Designing a nanobody against a cyclic nucleotide-binding protein

An isoleucine in a short helix lay at the centre of this site, with side chains from all three loops of the starting nanobody and from its framework gathered around it. The target was a cyclic nucleotide-binding protein from Thermotogales, or possibly one domain of it. All structures and binding effects described here were predicted by computer, and none was measured in a laboratory.

Target sequence: METLEFEDGYKIIENGKQEPYVYIIKSGKVKVSLGTYEALLSEELPDVFGLEALIDEPYTETCIAVGNVKVIRCEKSEFKDIYVKTEVGKEALKSFMRRTAKALGWI

Starting nanobody: QVQLVETGGGLVQPGGSLRLSCTASGFTDNPVFSTWYRQAPGKQRELVAVIFAADGSTNYTDSVRGRFTISRDNTKNMVYLQMNSLKPEDTAVYYCNVDFSSSWGQGTQVTVSS

Structure prediction before any mutation:
Amino acid sequence: METLEFEDGYKIIENGKQEPYVYIIKSGKVKVSLGTYEALLSEELPDVFGLEALIDEPYTETCIAVGNVKVIRCEKSEFKDIYVKTEVGKEALKSFMRRTAKALGWI
Amino acid sequence: QVQLVETGGGLVQPGGSLRLSCTASGFTDNPVFSTWYRQAPGKQRELVAVIFAADGSTNYTDSVRGRFTISRDNTKNMVYLQMNSLKPEDTAVYYCNVDFSSSWGQGTQVTVSS
């Protein structure tokens, strides 16, 4: 696991790819795409993307760096060690659920 | 470069208390989380406690929950570990870390002798 830095436009994860990584935004912004729906994630409520890896599923989102972005890339066991049973972890799950529900028209 | 300096270790009797301090420098960004790990002889380094910068929430490994308290001083980039009700099995070198940094300090030895 490590801190990675990306330039504007870099595709960090892609819908349909199956990889064992969860990403924590340390600084900068990340555009998330699910079909025609888009959302912007940032470090202010440290948002997380790639949560599908926790259940060994392909990514459902495409996530692209907006400007310069730093992320912490974690394997699922490393992510669990830090985030399991925490309020920050619950907020990360809620963020993912909310944007997925919006993309599907549930809300 | 991140530099981490751990202090506050020592020799203490079972049931005693110690407060560890971690000074972090060389940051260009605020950490997302700060952690304490420990490593006993012949064992792997294990997570002890975490504190998140965003809301100050914390988590602990089960063996220390209720006895140890992690805290942070955001203005000084200081992280603390208050250790109460110490047991011989808490004997280890304690290390702090931030954001899974690959840089490690020397650690601080905690010895709980019966």

Numbering runs sequentially along each chain rather than by an antibody scheme. That isoleucine, the target's Ile82, met the binder's Phe33 in CDR1, Val50 and Phe52 in CDR2, Phe100 in CDR3 and Leu47 in the framework. Nearby, the target's strands presented Lys26, Lys70 and Ile72 to the binder's Asp29, Val32 and Asp99, with the aspartates forming salt bridges.

Mutations were all in the binder. Each variant was built on the best design so far, the incumbent, and its mutations were carried forward only if it improved on that design.

Should the binder carry tryptophan in place of Phe52 and proline in place of Ala54, the prediction ran, its affinity would fall sharply. Phe52 had rested against the target's Ile82, Tyr83, Thr86 and Val88, while Ala54 grazed Pro46. No reliable pose emerged. The larger ring may have crowded that patch, or proline may have distorted CDR2.

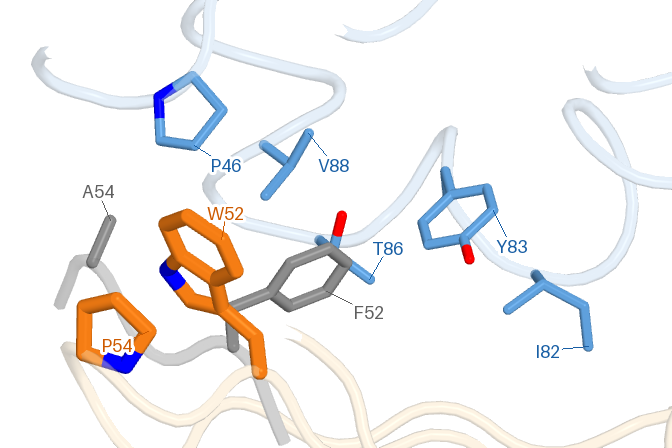
Trp52 and Pro54 near the target's Pro46, Ile82, Tyr83, Thr86 and Val88, with old side chains gray, new ones orange and target residues blue. Throughout, dashed lines are the polar contacts of just the one model drawn; the text counts only contacts that most of the models share.

What isoleucine in place of Asp55 and serine in place of Asn59 did to predicted binding was leave it about as it was. Ile55 gained a nonpolar contact with the target's Leu45. The shorter Ser59 lost asparagine's hydrogen bond to the Val84 backbone and its packing on Thr86. Gain and loss may have cancelled.

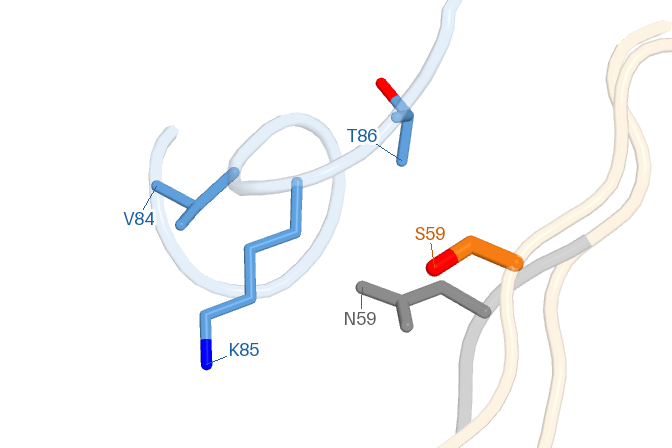
Serine in place of Asn59, beside the target's Val84, Lys85 and Thr86.

Following the introduction of isoleucine in place of Pro31 and glycine in place of Asp55, computed binding was enhanced, and this variant became the incumbent. Neither new residue held a steady contact, but the binder's Asp29 gained a salt bridge to the target's Lys26. Replacing proline may have let CDR1 settle differently, and removing Asp55 may have eased repulsion from the target's Glu87.

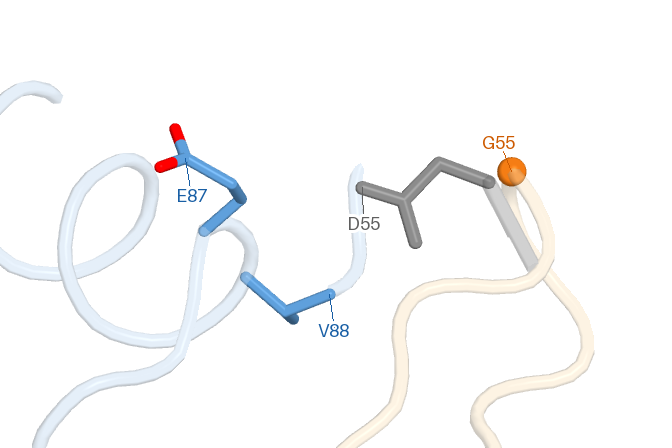
Glycine in place of Asp55, near the target's Glu87 and Val88.

With tyrosine in place of Phe33 and methionine in place of Phe52, affinity was expected to drop steeply. Both phenylalanines had lain against the target's Ile82 and Tyr83, and the variant could not be placed with confidence. A hydroxyl is costly to bury without a partner, and flexible methionine lacks a ring's flat face; either could have mattered.

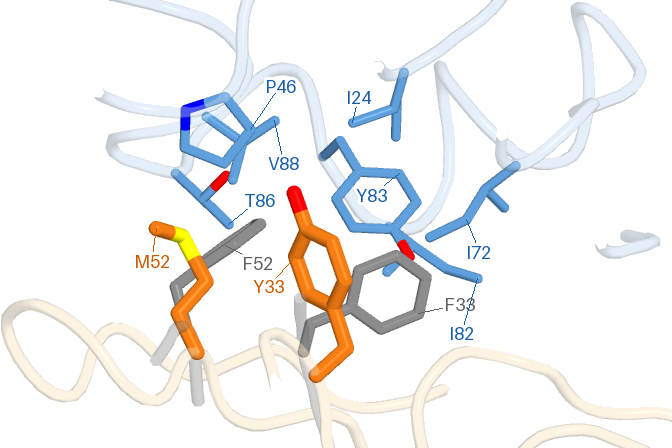
Tyr33 and Met52 around the target's Ile72, Ile82, Tyr83 and Val88.

What aspartate in place of Asn30 and leucine in place of Phe52 did to modelled binding was weaken it greatly. Asn30 in CDR1 had only brushed the target's Lys26, which an acid might have suited. No dependable pose remained to show whether it did, and losing the well-packed ring at 52 seemed the likelier cause.

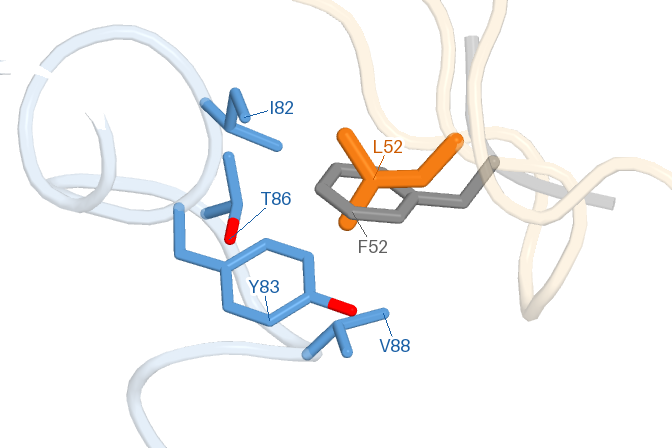
Leucine in place of Phe52, with the target's Ile82, Tyr83, Thr86 and Val88.

Following a change to alanine in place of Phe33 and glutamine in place of Phe100, predicted binding was much reduced. Phe100 had covered the target's Ile72, Cys74, Glu78 and Ile82. The variant had no convincing pose, perhaps because two rings beside Ile82 were removed at once, though their separate worth could not be read from this pair.

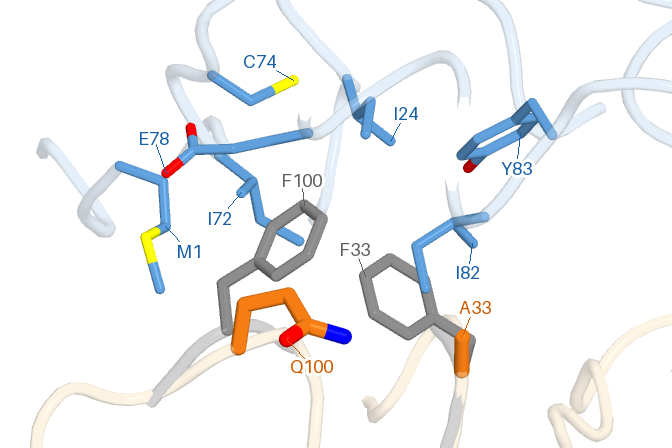
Ala33 and Gln100 overlaid on the incumbent's pose, near the target's Ile72, Cys74, Glu78, Ile82 and Tyr83.

Should the binder carry arginine in place of Thr28 and threonine in place of Val50, its computed affinity would hold roughly steady. Arg28 gave up a hydrogen bond to the target's Lys70, and the more polar Thr50 scarcely reached Ile82. The binder's Leu47 also left Asp81, and Asn59 lost its bond to Val84. The contacts did not explain why these losses cost so little.

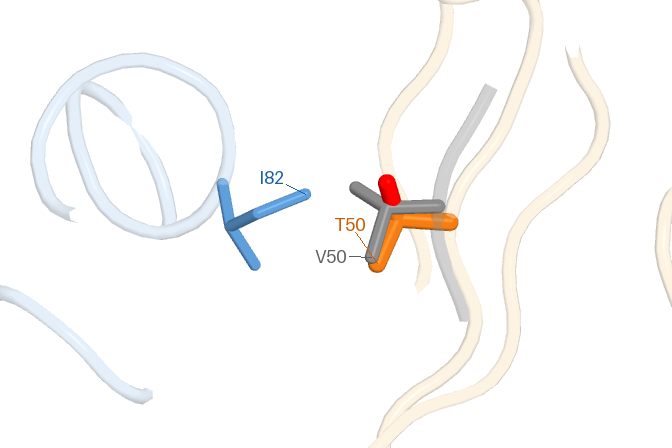
Threonine in place of Val50, beside the target's Ile82.

What tyrosine in place of Phe52 and leucine in place of Ser57 did, by prediction, was weaken binding severely. Ser57 had lightly touched the target's Thr86, Glu87 and Val88, and the variant yielded no trustworthy pose. Both mutations added bulk to CDR2 near Thr86 and Val88, where there may have been little room.

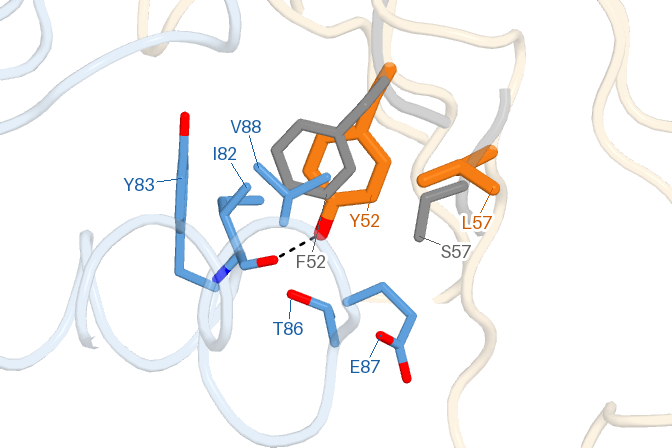
Tyr52 and Leu57 with the target's Ile82, Tyr83, Thr86, Glu87 and Val88.

After glutamate was put in place of Asn30 and methionine in place of Phe33, modelled binding was greatly reduced, and the pose was again uncertain. Methionine kept the nonpolar character of position 33 but perhaps not the shape that suited the target's Ile82 and Tyr83. An acid at 30, next to the binder's own Asp29, could also have contributed.

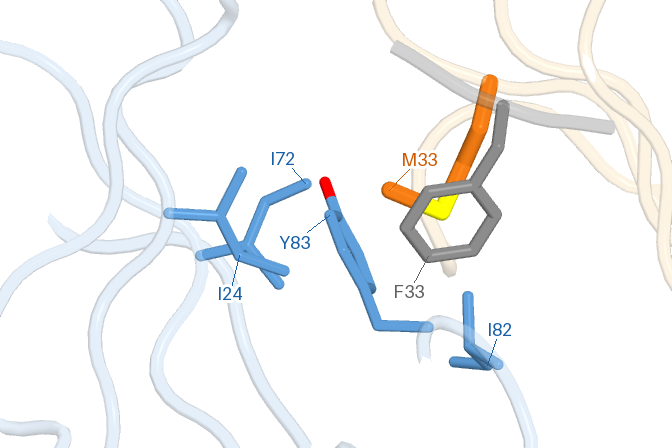
Methionine in place of Phe33, near the target's Ile24, Ile72, Ile82 and Tyr83.

Given phenylalanine in place of Thr35 and asparagine in place of Phe52, the binder was expected to lose much of its affinity. Thr35 had just reached the target's Ile82, and no credible pose was found with a ring there. That ring may not have fitted, while a small polar amide at 52 was probably poor cover for a largely nonpolar patch.

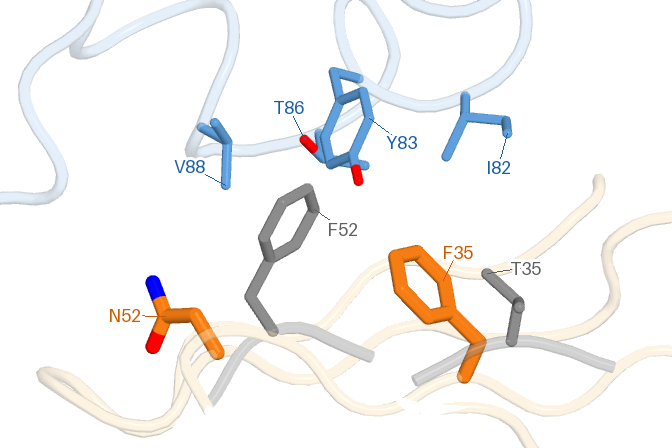
Phe35 and Asn52 with the target's Ile82, Tyr83, Thr86 and Val88.

What leucine in place of Phe52 and tryptophan in place of Ala54 did to computed binding was weaken it greatly. Leu52 kept the target's Tyr83, Thr86 and Val88 but missed Ile82, while Trp54 spread over Leu45, Pro46 and Val88. The binder's Leu47 also left Ile82, Asn59 left Thr86, and Phe33 traded Tyr83 for Ile72. New packing at the edge apparently could not repay a loosened centre.

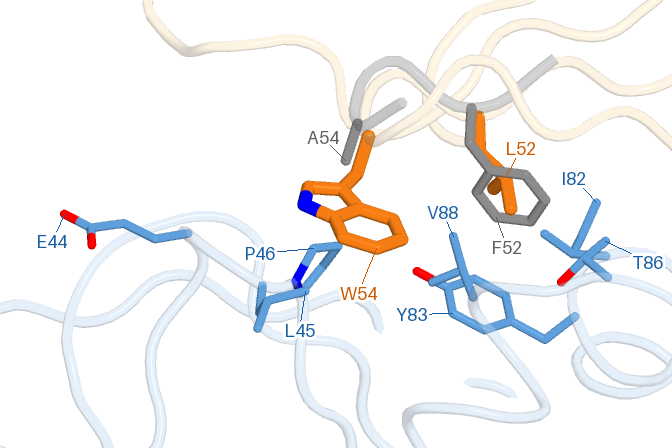
Leu52 and Trp54 among the target's Leu45, Pro46, Ile82, Tyr83, Thr86 and Val88.

Following the introduction of lysine in place of Ala54 and glycine in place of Phe100, predicted binding was greatly enhanced, and this variant became the incumbent. Long, polar Lys54 formed a hydrogen bond to the backbone of the target's Glu43. Gly100 surrendered the ring's contacts and only grazed Met1, on which the binder's Phe33 now packed. The Thr28 bond to Lys70 and the Asp29 bridge to Lys26 were lost. Lysine may have suited that acidic loop, and glycine may have relieved crowding, but neither was tested alone.

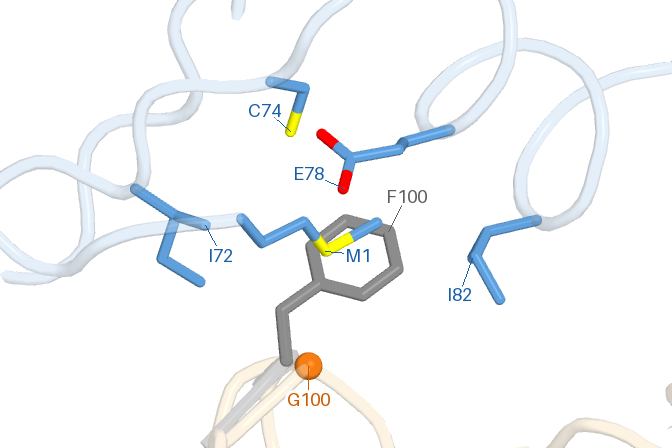
Glycine in place of Phe100, with the target's Met1, Ile72, Cys74, Glu78 and Ile82.

Should the binder carry leucine in place of Asp99 and proline in place of Gly100, its modelled affinity would fall. Leucine could not maintain the salt bridge to the target's Lys26, although Pro100 packed against Met1 and Ile72. The binder's Asp29 and Asn30 took up bonds to Lys26, with Asp29 no longer packing on Lys70. These shifts seemingly did not offset the missing charge or a stiffer CDR3.

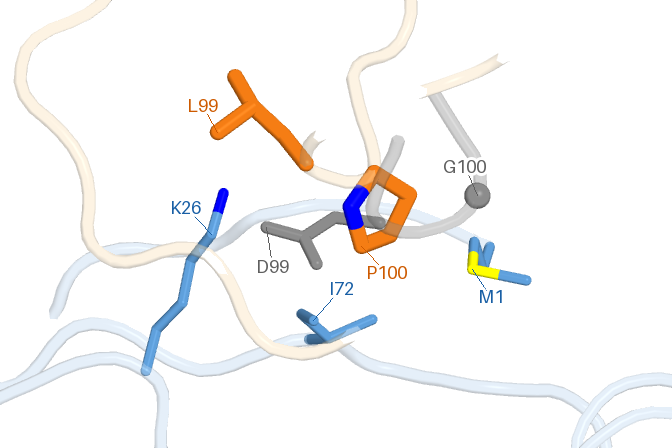
Leu99 and Pro100 beside the target's Met1, Lys26 and Ile72.

What leucine in place of Phe52 and glycine in place of Ser57 did to predicted binding was weaken it. Gly57 made no lasting contact, and the binder's Asn59 left Thr86 and moved its backbone hydrogen bond from the target's Val84 to Asp81. Once more neither Leu52 nor Leu47 packed on Ile82. Seeing this with different partner mutations suggested that leucine was too small to stand in for the ring.

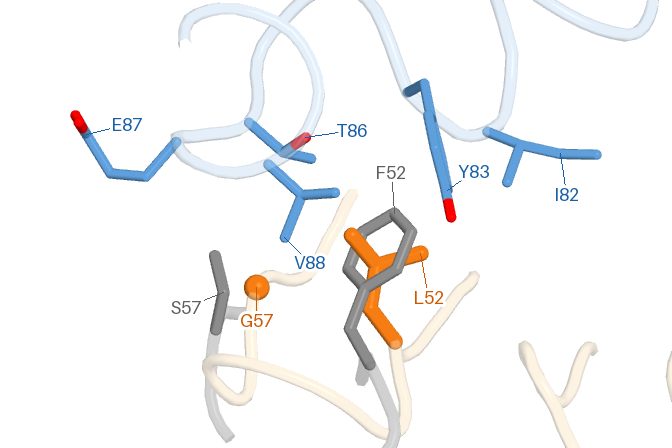
Leu52 and Gly57 with the target's Ile82, Tyr83, Thr86, Glu87 and Val88.

With methionine in place of Phe33 and aspartate in place of Phe52, computed binding was sharply reduced. Met33 touched the target's Met1, Ile72 and Tyr83 but not Ile82, and Asp52 merely skimmed Tyr83 and Val88. The binder's Asn59 and Asp99 gained backbone hydrogen bonds, yet Leu47 also came off Ile82. Polar bonds were apparently no substitute for burying that side chain.

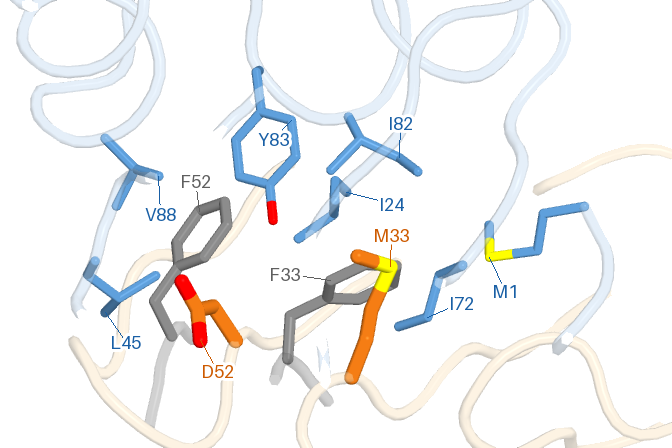
Met33 and Asp52 near the target's Met1, Ile72, Ile82, Tyr83 and Val88.

Were the binder to carry tyrosine in place of Asn59 and tryptophan in place of Asp99, its affinity was predicted to fall steeply. The original residues had bonded to the target's Val84 backbone and to Lys26, respectively. No reliable pose survived, possibly because bulky rings displaced compact polar groups on both flanks of the site.

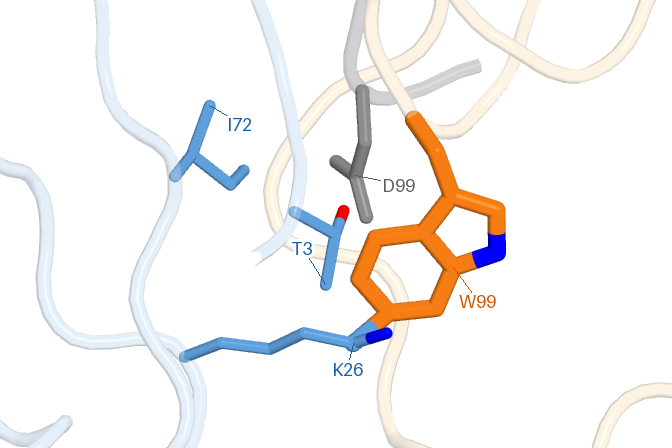
Tryptophan in place of Asp99, near the target's Thr3, Lys26 and Ile72.

What valine in place of Phe33 and glutamine in place of Asp99 did to modelled binding was weaken it greatly. The shorter Val33 kept the target's Met1 but lost Ile82, and neutral Gln99 only brushed Lys26 and Ile72. The binder's Asn59 lost its bond to Val84. New salt bridges, from Asp29 to the target's Lys26 and from Lys54 to its Asp47, seemed unable to compensate.

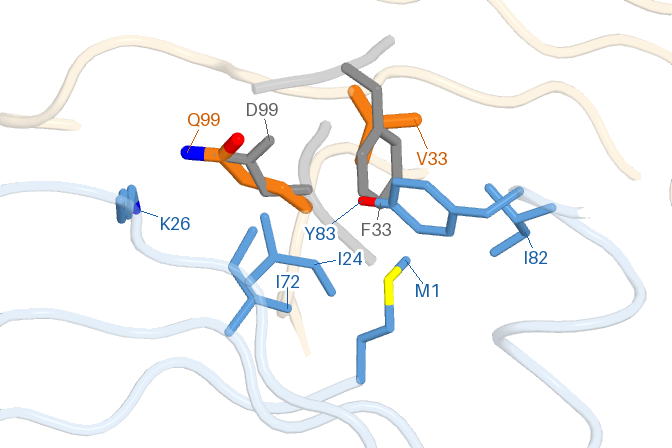
Val33 and Gln99 with the target's Met1, Lys26, Ile72 and Ile82.

Following a change to glutamate in place of Asp99 and tyrosine in place of Gly100, predicted binding was much reduced. Glu99 preserved the salt bridge to the target's Lys26 and the packing on Ile72, Tyr100 lay against Met1 and Glu78, and Lys54 gained Leu45. The contacts offered no explanation, although a large ring at 100 would fit the earlier suspicion of crowding.

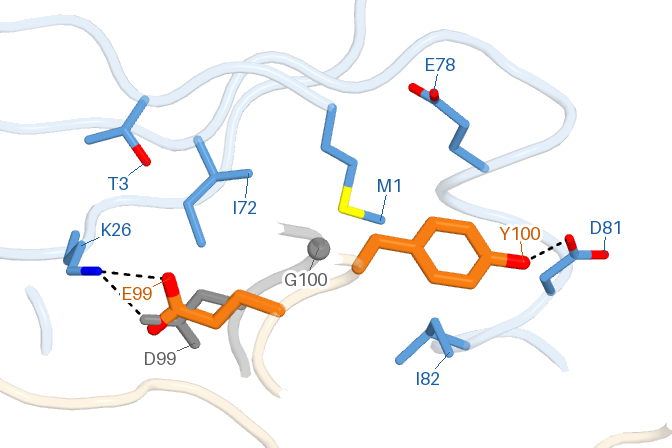
Glu99 and Tyr100 near the target's Met1, Lys26, Ile72 and Glu78.

Should the binder carry lysine in place of Phe52 and arginine in place of Asn59, its computed affinity would fall sharply. Lys52 formed a salt bridge to the target's Asp47 and a hydrogen bond to Tyr83, while Arg59 bonded to the backbone of Asp81 and Val84. However, both position 52 and the binder's Leu47 lost Ile82, again suggesting that nonpolar cover outweighed added polar bonds.

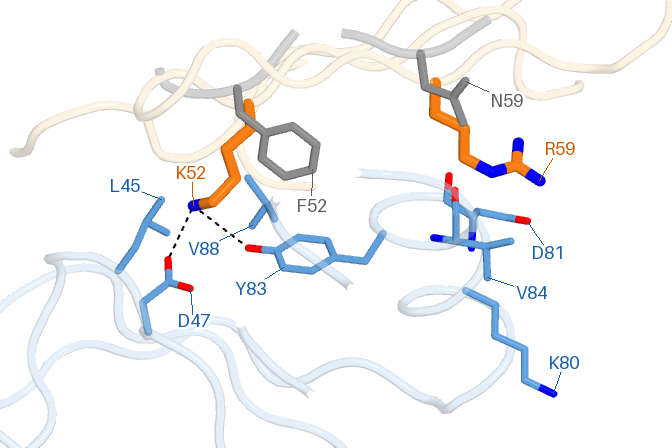
Lys52 and Arg59 among the target's Asp47, Asp81, Tyr83, Val84 and Val88.

The best design overall carried Ile31, Lys54, Gly55 and Gly100. It was predicted to bind far better than the starting nanobody, with moderate confidence in its modelled interface.

Final nanobody: QVQLVETGGGLVQPGGSLRLSCTASGFTDNIVFSTWYRQAPGKQRELVAVIFAKGGSTNYTDSVRGRFTISRDNTKNMVYLQMNSLKPEDTAVYYCNVDGSSSWGQGTQVTVSS

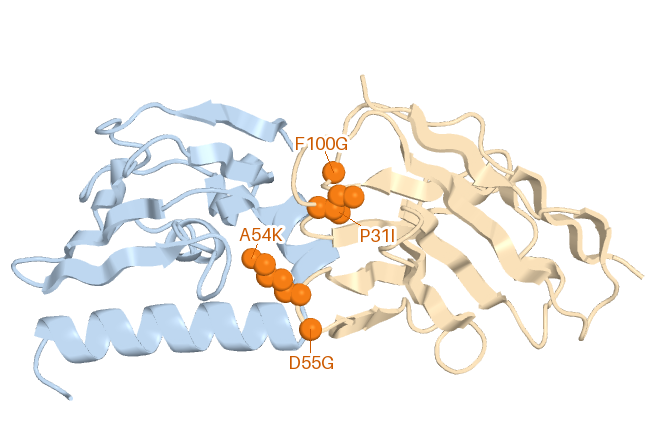
The final complex, with the target pale blue, the binder pale orange and side chains that differ from the start as orange spheres.

The predictions favored a binder that covered the target's Ile82 with Phe33, Leu47 and Phe52, the last also spanning Tyr83, Thr86 and Val88. Every variant that replaced either phenylalanine fared worse, even with another ring, although each carried a second mutation. Along the strands, they favored nonpolar Val32 against Lys26 and Ile72, and aspartates at 29 and 99 to meet Lys70 and Lys26. At the edges, they favored lysine at 54 reaching the Glu43 backbone together with glycine at 100, and isoleucine at 31 together with glycine at 55. Asn59 supplied a bond to the Val84 backbone that appeared less essential. The changes to avoid, on these predictions, were removing the charge at 99, restoring bulk at 100, and above all trading nonpolar packing on Ile82 for contacts around the rim.